Side-chain swaps in a nanobody against ribonuclease P protein component 1

The target is ribonuclease P protein component 1 from the DPANN group of archaea, part of the enzyme that trims precursor tRNA. The site consists mostly of beta strands and loops.

Target sequence: MKKTTIYPHELIGEKIVIVASKNPFNLSISGRVVDETKSTIVVEQKDTKKRLFKNNITIKLVRNGQIINGQELAKRPEERLKGK

Starting nanobody: EVQLVESGGGLVQPGGSLRLSCTTSTSGVIILLQGWYRQAPGKQRELVASIKGDGDKNYADSMKGRFTISRDNARNTVFLEMNNLTTEDTAVYYCNAVILFRSGVVRDYWGQGTQVTVSS

Predicted complex (target, then binder):
Amino acid sequence: MKKTTIYPHELIGEKIVIVASKNPFNLSISGRVVDETKSTIVVEQKDTKKRLFKNNITIKLVRNGQIINGQELAKRPEERLKGK
Amino acid sequence: EVQLVESGGGLVQPGGSLRLSCTTSTSGVIILLQGWYRQAPGKQRELVASIKGDGDKNYADSMKGRFTISRDNARNTVFLEMNNLTTEDTAVYYCNAVILFRSGVVRDYWGQGTQVTVSS
Repeated sequence: MKKTTIYPHELIGEKIVIVASKNPFNLSISGRVVDETKSTIVVEQKDTKKRLFKNNITIKLVRNGQIINGQELAKRPEERLKGK
Repeated sequence: EVQLVESGGGLVQPGGSLRLSCTTSTSGVIILLQGWYRQAPGKQRELVASIKGDGDKNYADSMKGRFTISRDNARNTVFLEMNNLTTEDTAVYYCNAVILFRSGVVRDYWGQGTQVTVSS
């Protein structure tokens, strides 16, 4: 069956694109996730690092095209495993 | 309404080449990202190549050197040149576009897919 996967600790290393943002200056930001906290991610783009609040963004995982609402990521990775 | 029109798939012998194209119908929108994904039977969908609105390109590691993505900005058409094809490249290839509308809404669009079959 089809499944949507958000892996613990798995965002670090992923290439992503910001496809929606409450702050429009963050649209089109793309790059590799180099850090993650409960409420933020850090994306590296051409040697520049940008910190983004998860609650303000929707991302696309470039690897498989999956769209993920940042609010669903606004838990620590271990809390995401609880499913709610 | 946005439509993605794909063409160029088909049957080809190993070592052969194909060129896929995908035209995105648009009016008053910004294309943030376009690209190609593929899905072989029993496998998960995977990136082949993508190109951002600024022209920055990204290739899956296994495609680098064999596949080339390009874009005709005037026609919102993305191309995938596939060379040195092997049977492992057999899959349905999907065009994808992420579009920003004037309203500020972003939508993710997928084509219906075009079959590429590499077989003798």

Numbering is sequential along each chain. All structures and effects described here are computed predictions, plausible but unverified by measurement.

At the start, the binder's framework residues Y37, R45, L47 and W110 meet the target stretch from V62 to G65, while its L33, N96, V98 and D108 gather around target K60. Each candidate makes swaps in the reference, the best binder so far, and is compared with it.

Hypothetically, would N58I/V98I/D108N make this binder worse at binding the target or better?

Result: Worse, in the prediction. In the reference, binder N58 hydrogen bonds to target K15, V98 touches target V19 and K60, and D108 forms a salt bridge with that K60. Losing the hydrogen-bonding amide and the charge may be costly, but the candidate cannot be placed reliably, so its contacts are unknown.

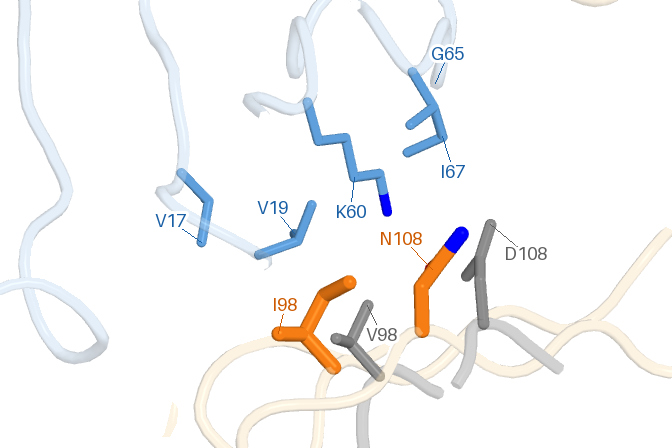
V98I and D108N near target V19, K60 and I67, with old side chains gray, new ones orange and target residues blue. Only one of the repeated predictions is pictured each time, with dashes for its possible hydrogen bonds; the description keeps to bonds found in a majority of the models.

Does L33M/V98W/D108Y improve complementarity at the interface?

Result: No, predicted binding worsens. All three original side chains touch target K60. Two large rings might crowd that lysine while depriving it of its charged partner, though there is no dependable pose to check.

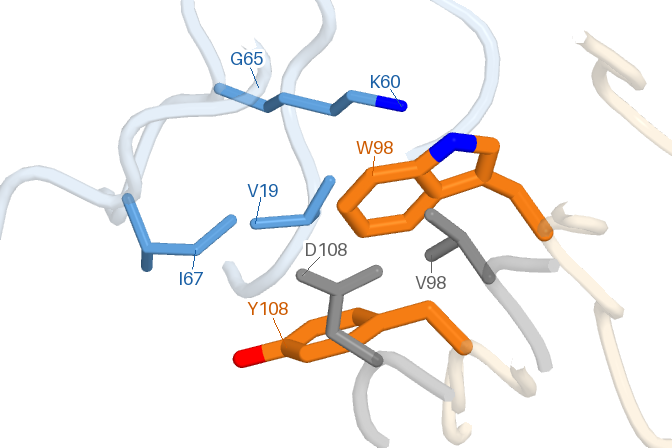
V98W and D108Y beside target V19, K60, G65 and I67.

Is predicted binding lower or higher after K52F?

Result: Much higher. In CDR2, lysine offers a hydrogen bond to target S30, whereas phenylalanine spreads across target K15, V17, S30, G31 and V62. The ring probably buries a largely nonpolar patch, and a positive charge near target K15 is removed. Binder L32 and L33 also come to rest on target V17. This candidate becomes the reference.

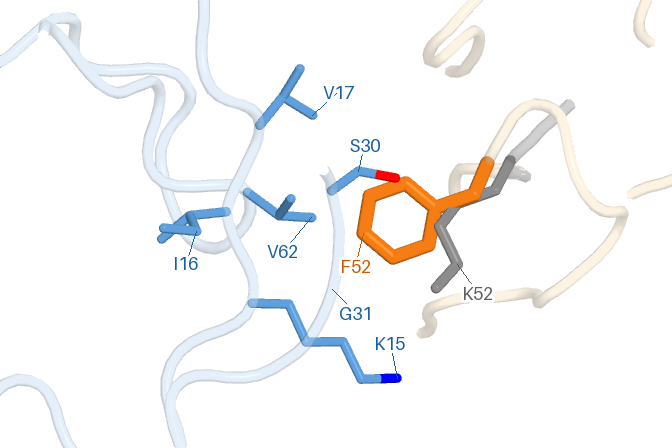
K52F among target K15, V17, S30, G31 and V62, with the old binder laid onto the new pose.

If F52L/V106D/D108V were made, would binding suffer?

Result: Yes, it is expected to suffer greatly. The swaps remove the binder's new ring, put a charge where valine meets target V19 and L27, and take away the acid paired with target K60. No trustworthy pose emerges, and any of them could be responsible.

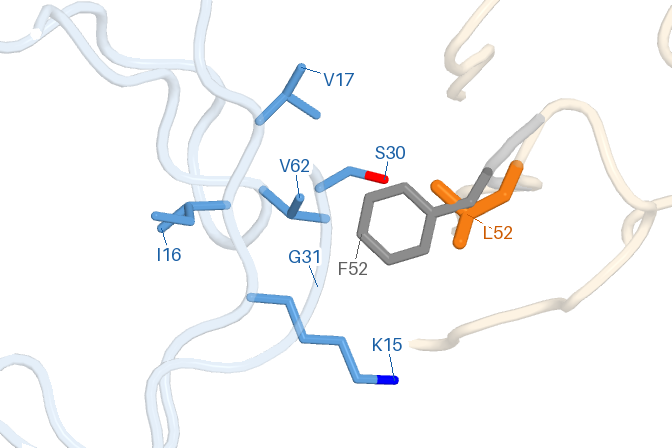
F52L near target K15, V17, S30 and V62, with the variant laid onto the earlier design's pose.

Would L32Q make the binder worse or better?

Result: Neither, by prediction, so L32 stays. This CDR1 leucine lies against target V17 and S28. Glutamine still reaches V17 and hydrogen bonds to the backbone of target L27, apparently an even trade.

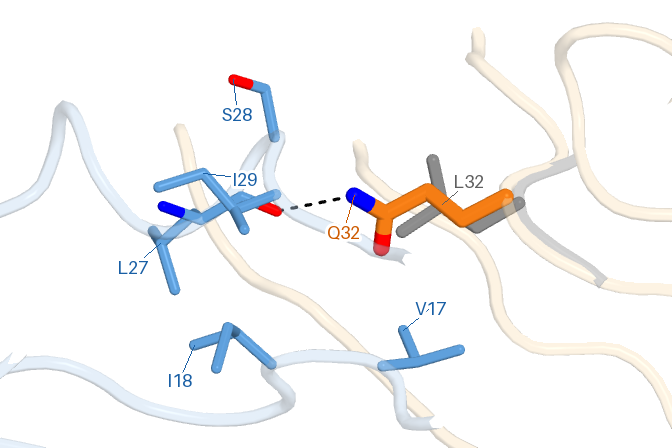
L32Q beside target V17, L27 and S28.

Does L32Y/V98L/L100T improve the fit to the target?

Result: No, modelled binding worsens sharply. Binder Y32 keeps target S28 but loses V17, and T100 gives up a faint contact with target L27 and S28. Binder L98 adds target V17 and V19, yet L33 leaves that V17 and F52 leaves target V62. The larger side chains may displace their neighbours.

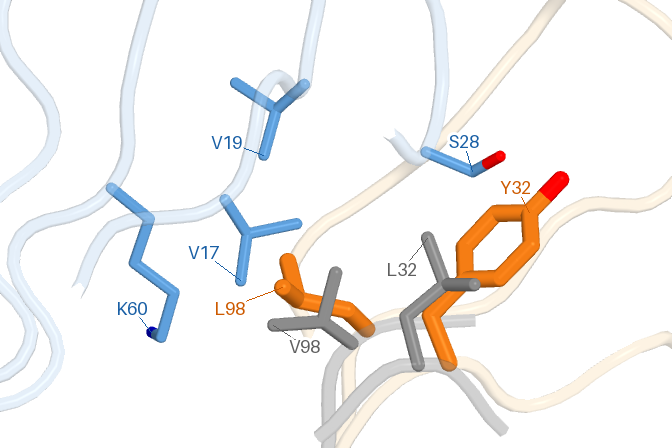
V98L and L32Y with target V17, V19, S28 and K60.

Is binding lower or higher after V98M?

Result: Much lower, as computed. The CDR3 valine touches target K60, and methionine extends to target V17 and V19 as well. Meanwhile, binder L32 loses target V17, and D108 no longer nestles against target K60. Extra reach here seems to disturb the surrounding fit.

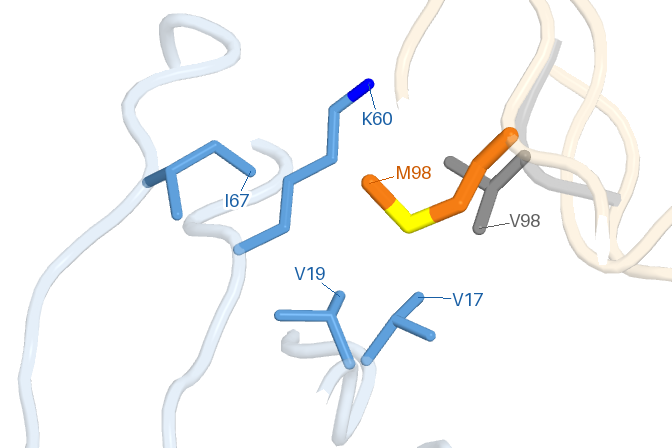
V98M beside target V17, V19, K60 and I67.

If V106M were made, would binding suffer?

Result: Yes, predicted binding suffers. Either side chain at this CDR3 position rests on target V19 and L27, so the added length finds no new partner. Binder L32 loses target V17, but otherwise the contacts explain little.

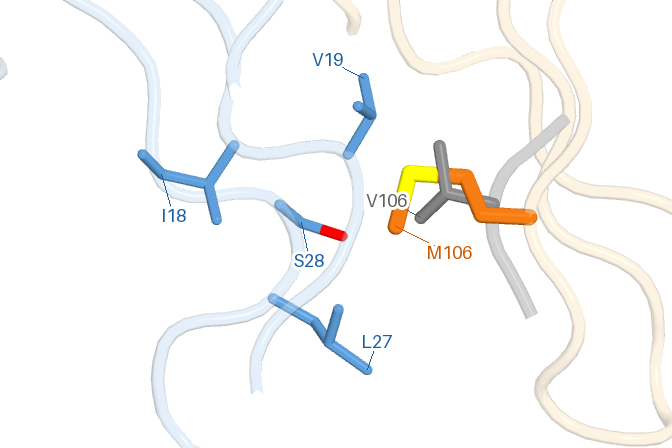
V106M near target V19, L27 and S28.

Hypothetically, would L32G make binding worse or better?

Result: Far worse, in the model. Leucine covers target V17 and S28, while glycine only grazes S28, and binder N58 loses target V62. Since glutamine is tolerated, the position probably needs a side chain that reaches target V17. Glycine may also loosen the loop.

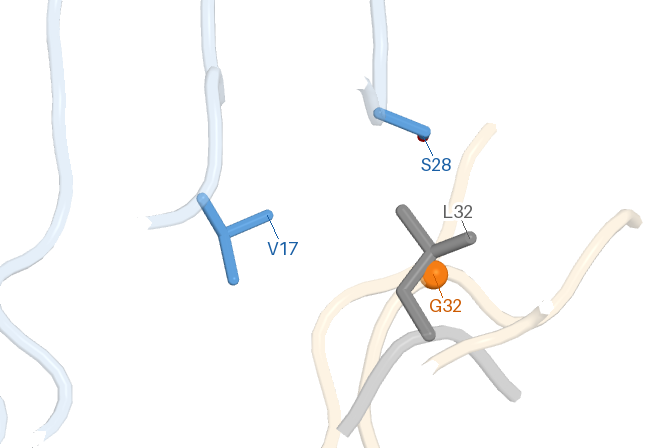
L32G with target V17 and S28.

Does S50Q/F52S/K57E improve complementarity with the target?

Result: No, computed binding falls steeply and the binder shifts. Its S52 holds none of the ring's contacts, Q50 only brushes target V62 as serine does, and E57 loses a marginal contact with target K15. The missing ring is the likeliest cause, though it is not tested alone here.

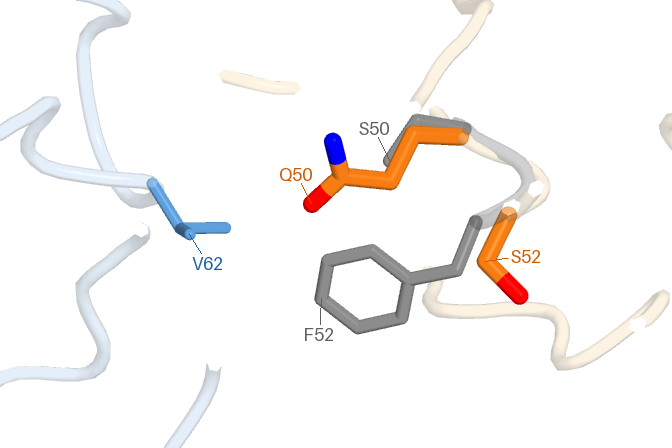
F52S and S50Q near target V62, with the old binder laid onto the new pose.

Is binding lower or higher after L33Y/F52I/V98T?

Result: Lower, by prediction. Binder Y33 keeps target V17 and K60, while T98 moves from target K60 to V19. Binder I52 retains only target V17 and S30, suggesting that a branched chain covers this surface less well than a flat ring.

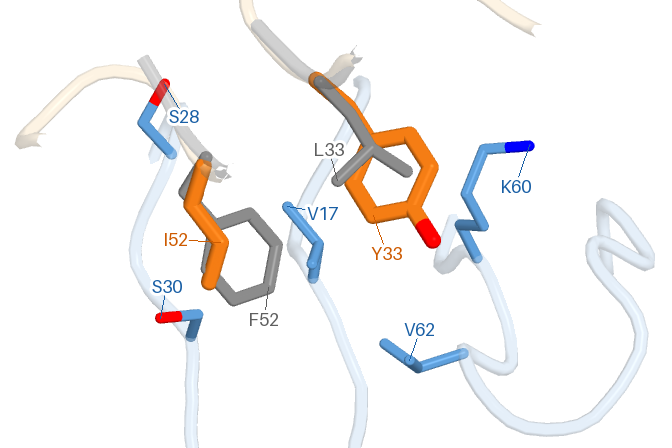
F52I and L33Y near target V17, S30, K60 and V62, with the old binder laid onto the new pose.

If V106G were made, would binding suffer?

Result: No, it is expected to hold steady, and the reference keeps V106. Valine's packing against target V19 and L27 gives way to a backbone-to-backbone hydrogen bond with V19. Binder D54 and D56 gain polar links to target Q45 and K46, respectively, which may help offset losses such as F52's contact with target V17.

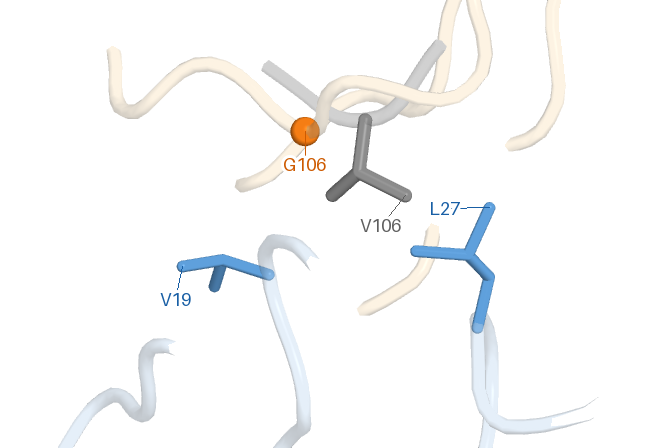
V106G beside target V19 and L27.

Would F52M make this a worse binder or a better one?

Result: Worse, as modelled. Methionine keeps target V17 and V62 but leaves K15, S30 and G31. A new salt bridge from binder D56 to target K15 does not make up the difference. This lone swap suggests that the ring's breadth matters beyond being hydrophobic.

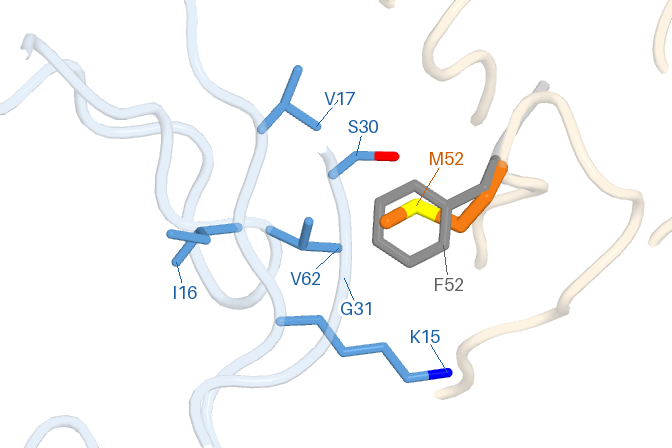
F52M among target K15, V17, S30, G31 and V62.

Does N58S/V98W/D108Q improve the match at the interface?

Result: No, predicted binding is far weaker. The swaps shorten the partner of target K15, add bulk beside target K60 and neutralize that lysine's salt-bridge partner. Each is a plausible cost, but the candidate's placement is too uncertain to say more.

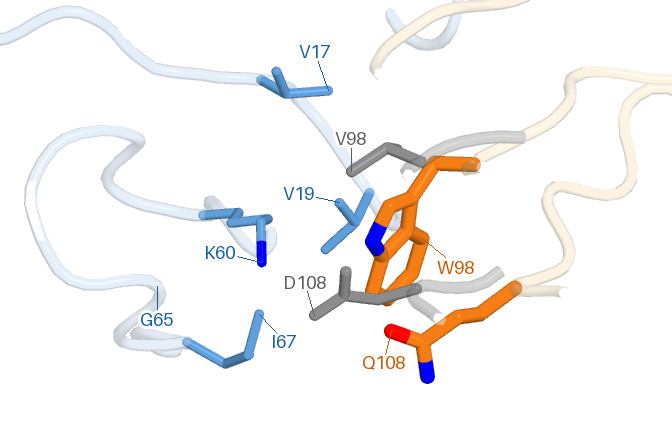
V98W and D108Q near target V17, V19, K60 and I67.

Is binding lower or higher after L33Y/N58V/D108E?

Result: Lower, in the prediction. Binder Y33 adds target V62, and E108 preserves the salt bridge to target K60. Binder V58 touches target K15 but cannot hydrogen bond to it, and L32 loses target V17. These losses may outweigh the gains, although no single swap can be blamed.

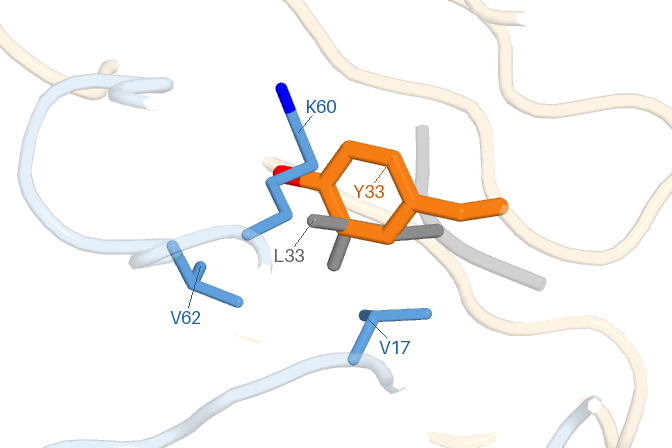
L33Y with target V17, K60 and V62.

If V106R were made, would binding suffer?

Result: Yes, modelled binding suffers badly. Arginine keeps target V19 and L27 and adds hydrogen bonds to the backbone of target I18 and L27, but binder L32 loses target V17 and S28. As with methionine, a long side chain here may unsettle CDR1.

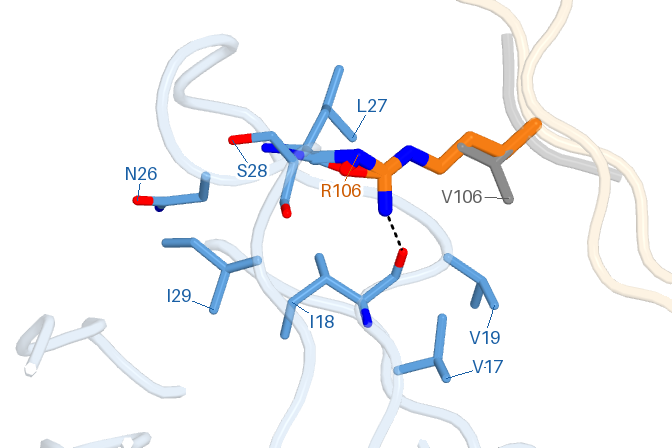
V106R beside target I18, V19, L27 and S28.

Hypothetically, would N58Y make binding worse or better?

Result: Far worse, as computed. Tyrosine at this CDR2 position still meets target V62 but lacks asparagine's hydrogen bond to target K15, and binder L32 slips off target V17. The small amide probably suits the lysine in a way the bulky ring cannot.

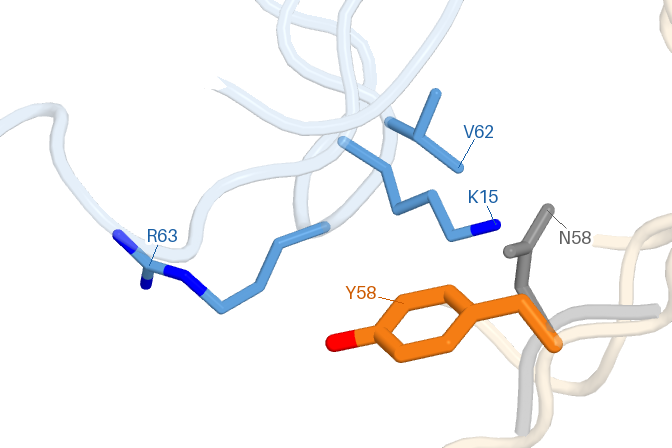
N58Y near target K15, V62 and R63.

Does N58I alone improve complementarity?

Result: No, predicted binding worsens greatly. Isoleucine loses the hydrogen bond to target K15 and only skims target V17 and V62. Binder L33 and F52 also lose those two valines, respectively. Together with N58Y, this points to a need for a compact polar partner for target K15.

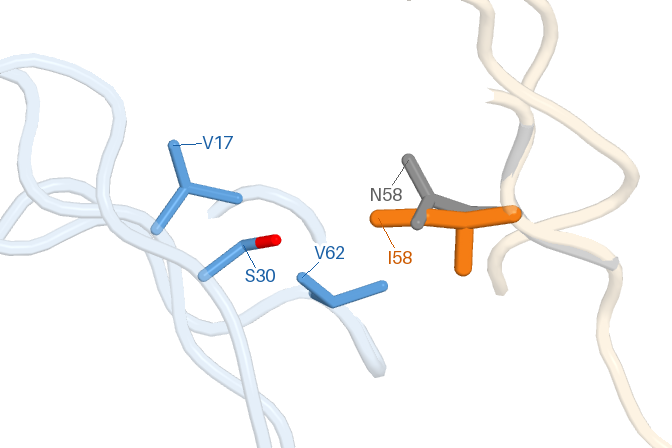
N58I near target V17, S30 and V62, with the old binder laid onto the new pose.

Is binding lower or higher after D54Y/K57R/G104R?

Result: Higher, by prediction. In CDR2, D54 touches only target K46, whereas Y54 lies across target S30, G31, Q45 and K46, extending the surface covered by binder F52. Binder L33 also gains target V62. Like the residues they replace, R57 and R104 merely graze target K15 and L27, respectively. The contacts point to tyrosine, but its effect is not isolated. All three swaps enter the reference.

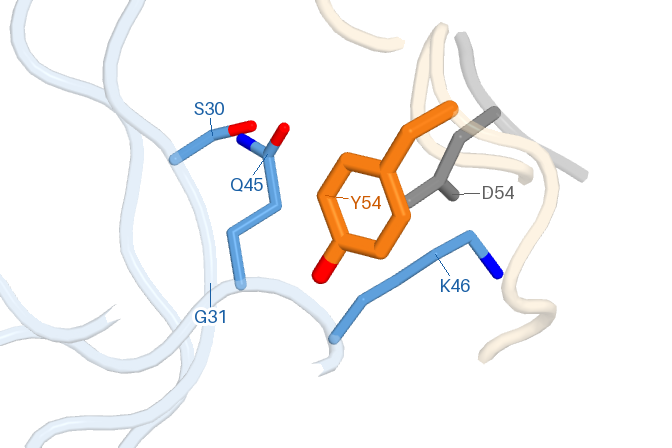
D54Y with target S30, G31, Q45 and K46.

The best design overall carries K52F/D54Y/K57R/G104R and is predicted to bind far better than the starting nanobody, with a confidently modelled interface.

Final sequence: EVQLVESGGGLVQPGGSLRLSCTTSTSGVIILLQGWYRQAPGKQRELVASIFGYGDRNYADSMKGRFTISRDNARNTVFLEMNNLTTEDTAVYYCNAVILFRSRVVRDYWGQGTQVTVSS

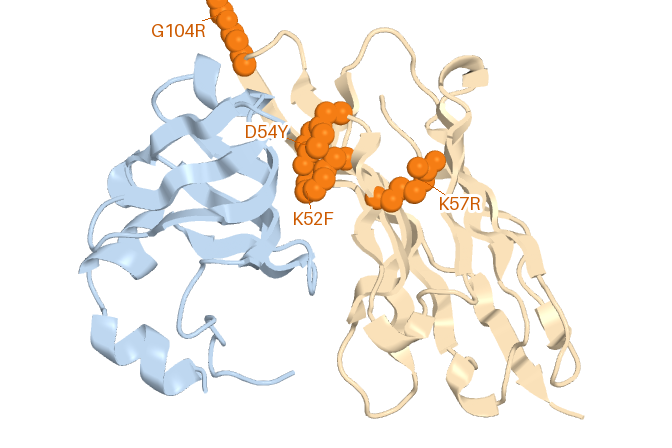
The whole final complex, with the target pale blue, the binder pale orange and side chains that differ from the start as orange spheres.

The predictions favor a binder that lays aromatic CDR2 side chains across the target's strands. The clearest case is F52 over target K15, V17, S30, G31 and V62, where lysine and methionine both do less well. Y54 probably extends that cover toward target Q45 and K46. Nearby, the favored binder keeps N58 to hydrogen bond with target K15, and leucine or glutamine at 32, along with L33, to reach target V17.

Around target K60, the predictions favor retaining the binder's compact V98, hydrogen-bonding N96 and acidic D108, although N96 is never varied and D108 changes only alongside other swaps. The framework's Y37, R45 and L47, also unvaried, hold the target stretch from V62 to G65. Binder position 106 does best small, as valine or glycine.

The changes to avoid, on these predictions, are removing the ring at binder position 52, glycine at 32, bulky or nonpolar replacements at 58, and longer side chains at 98 or 106. A new contact is often a poor bargain when it comes at the expense of a neighbour's fit.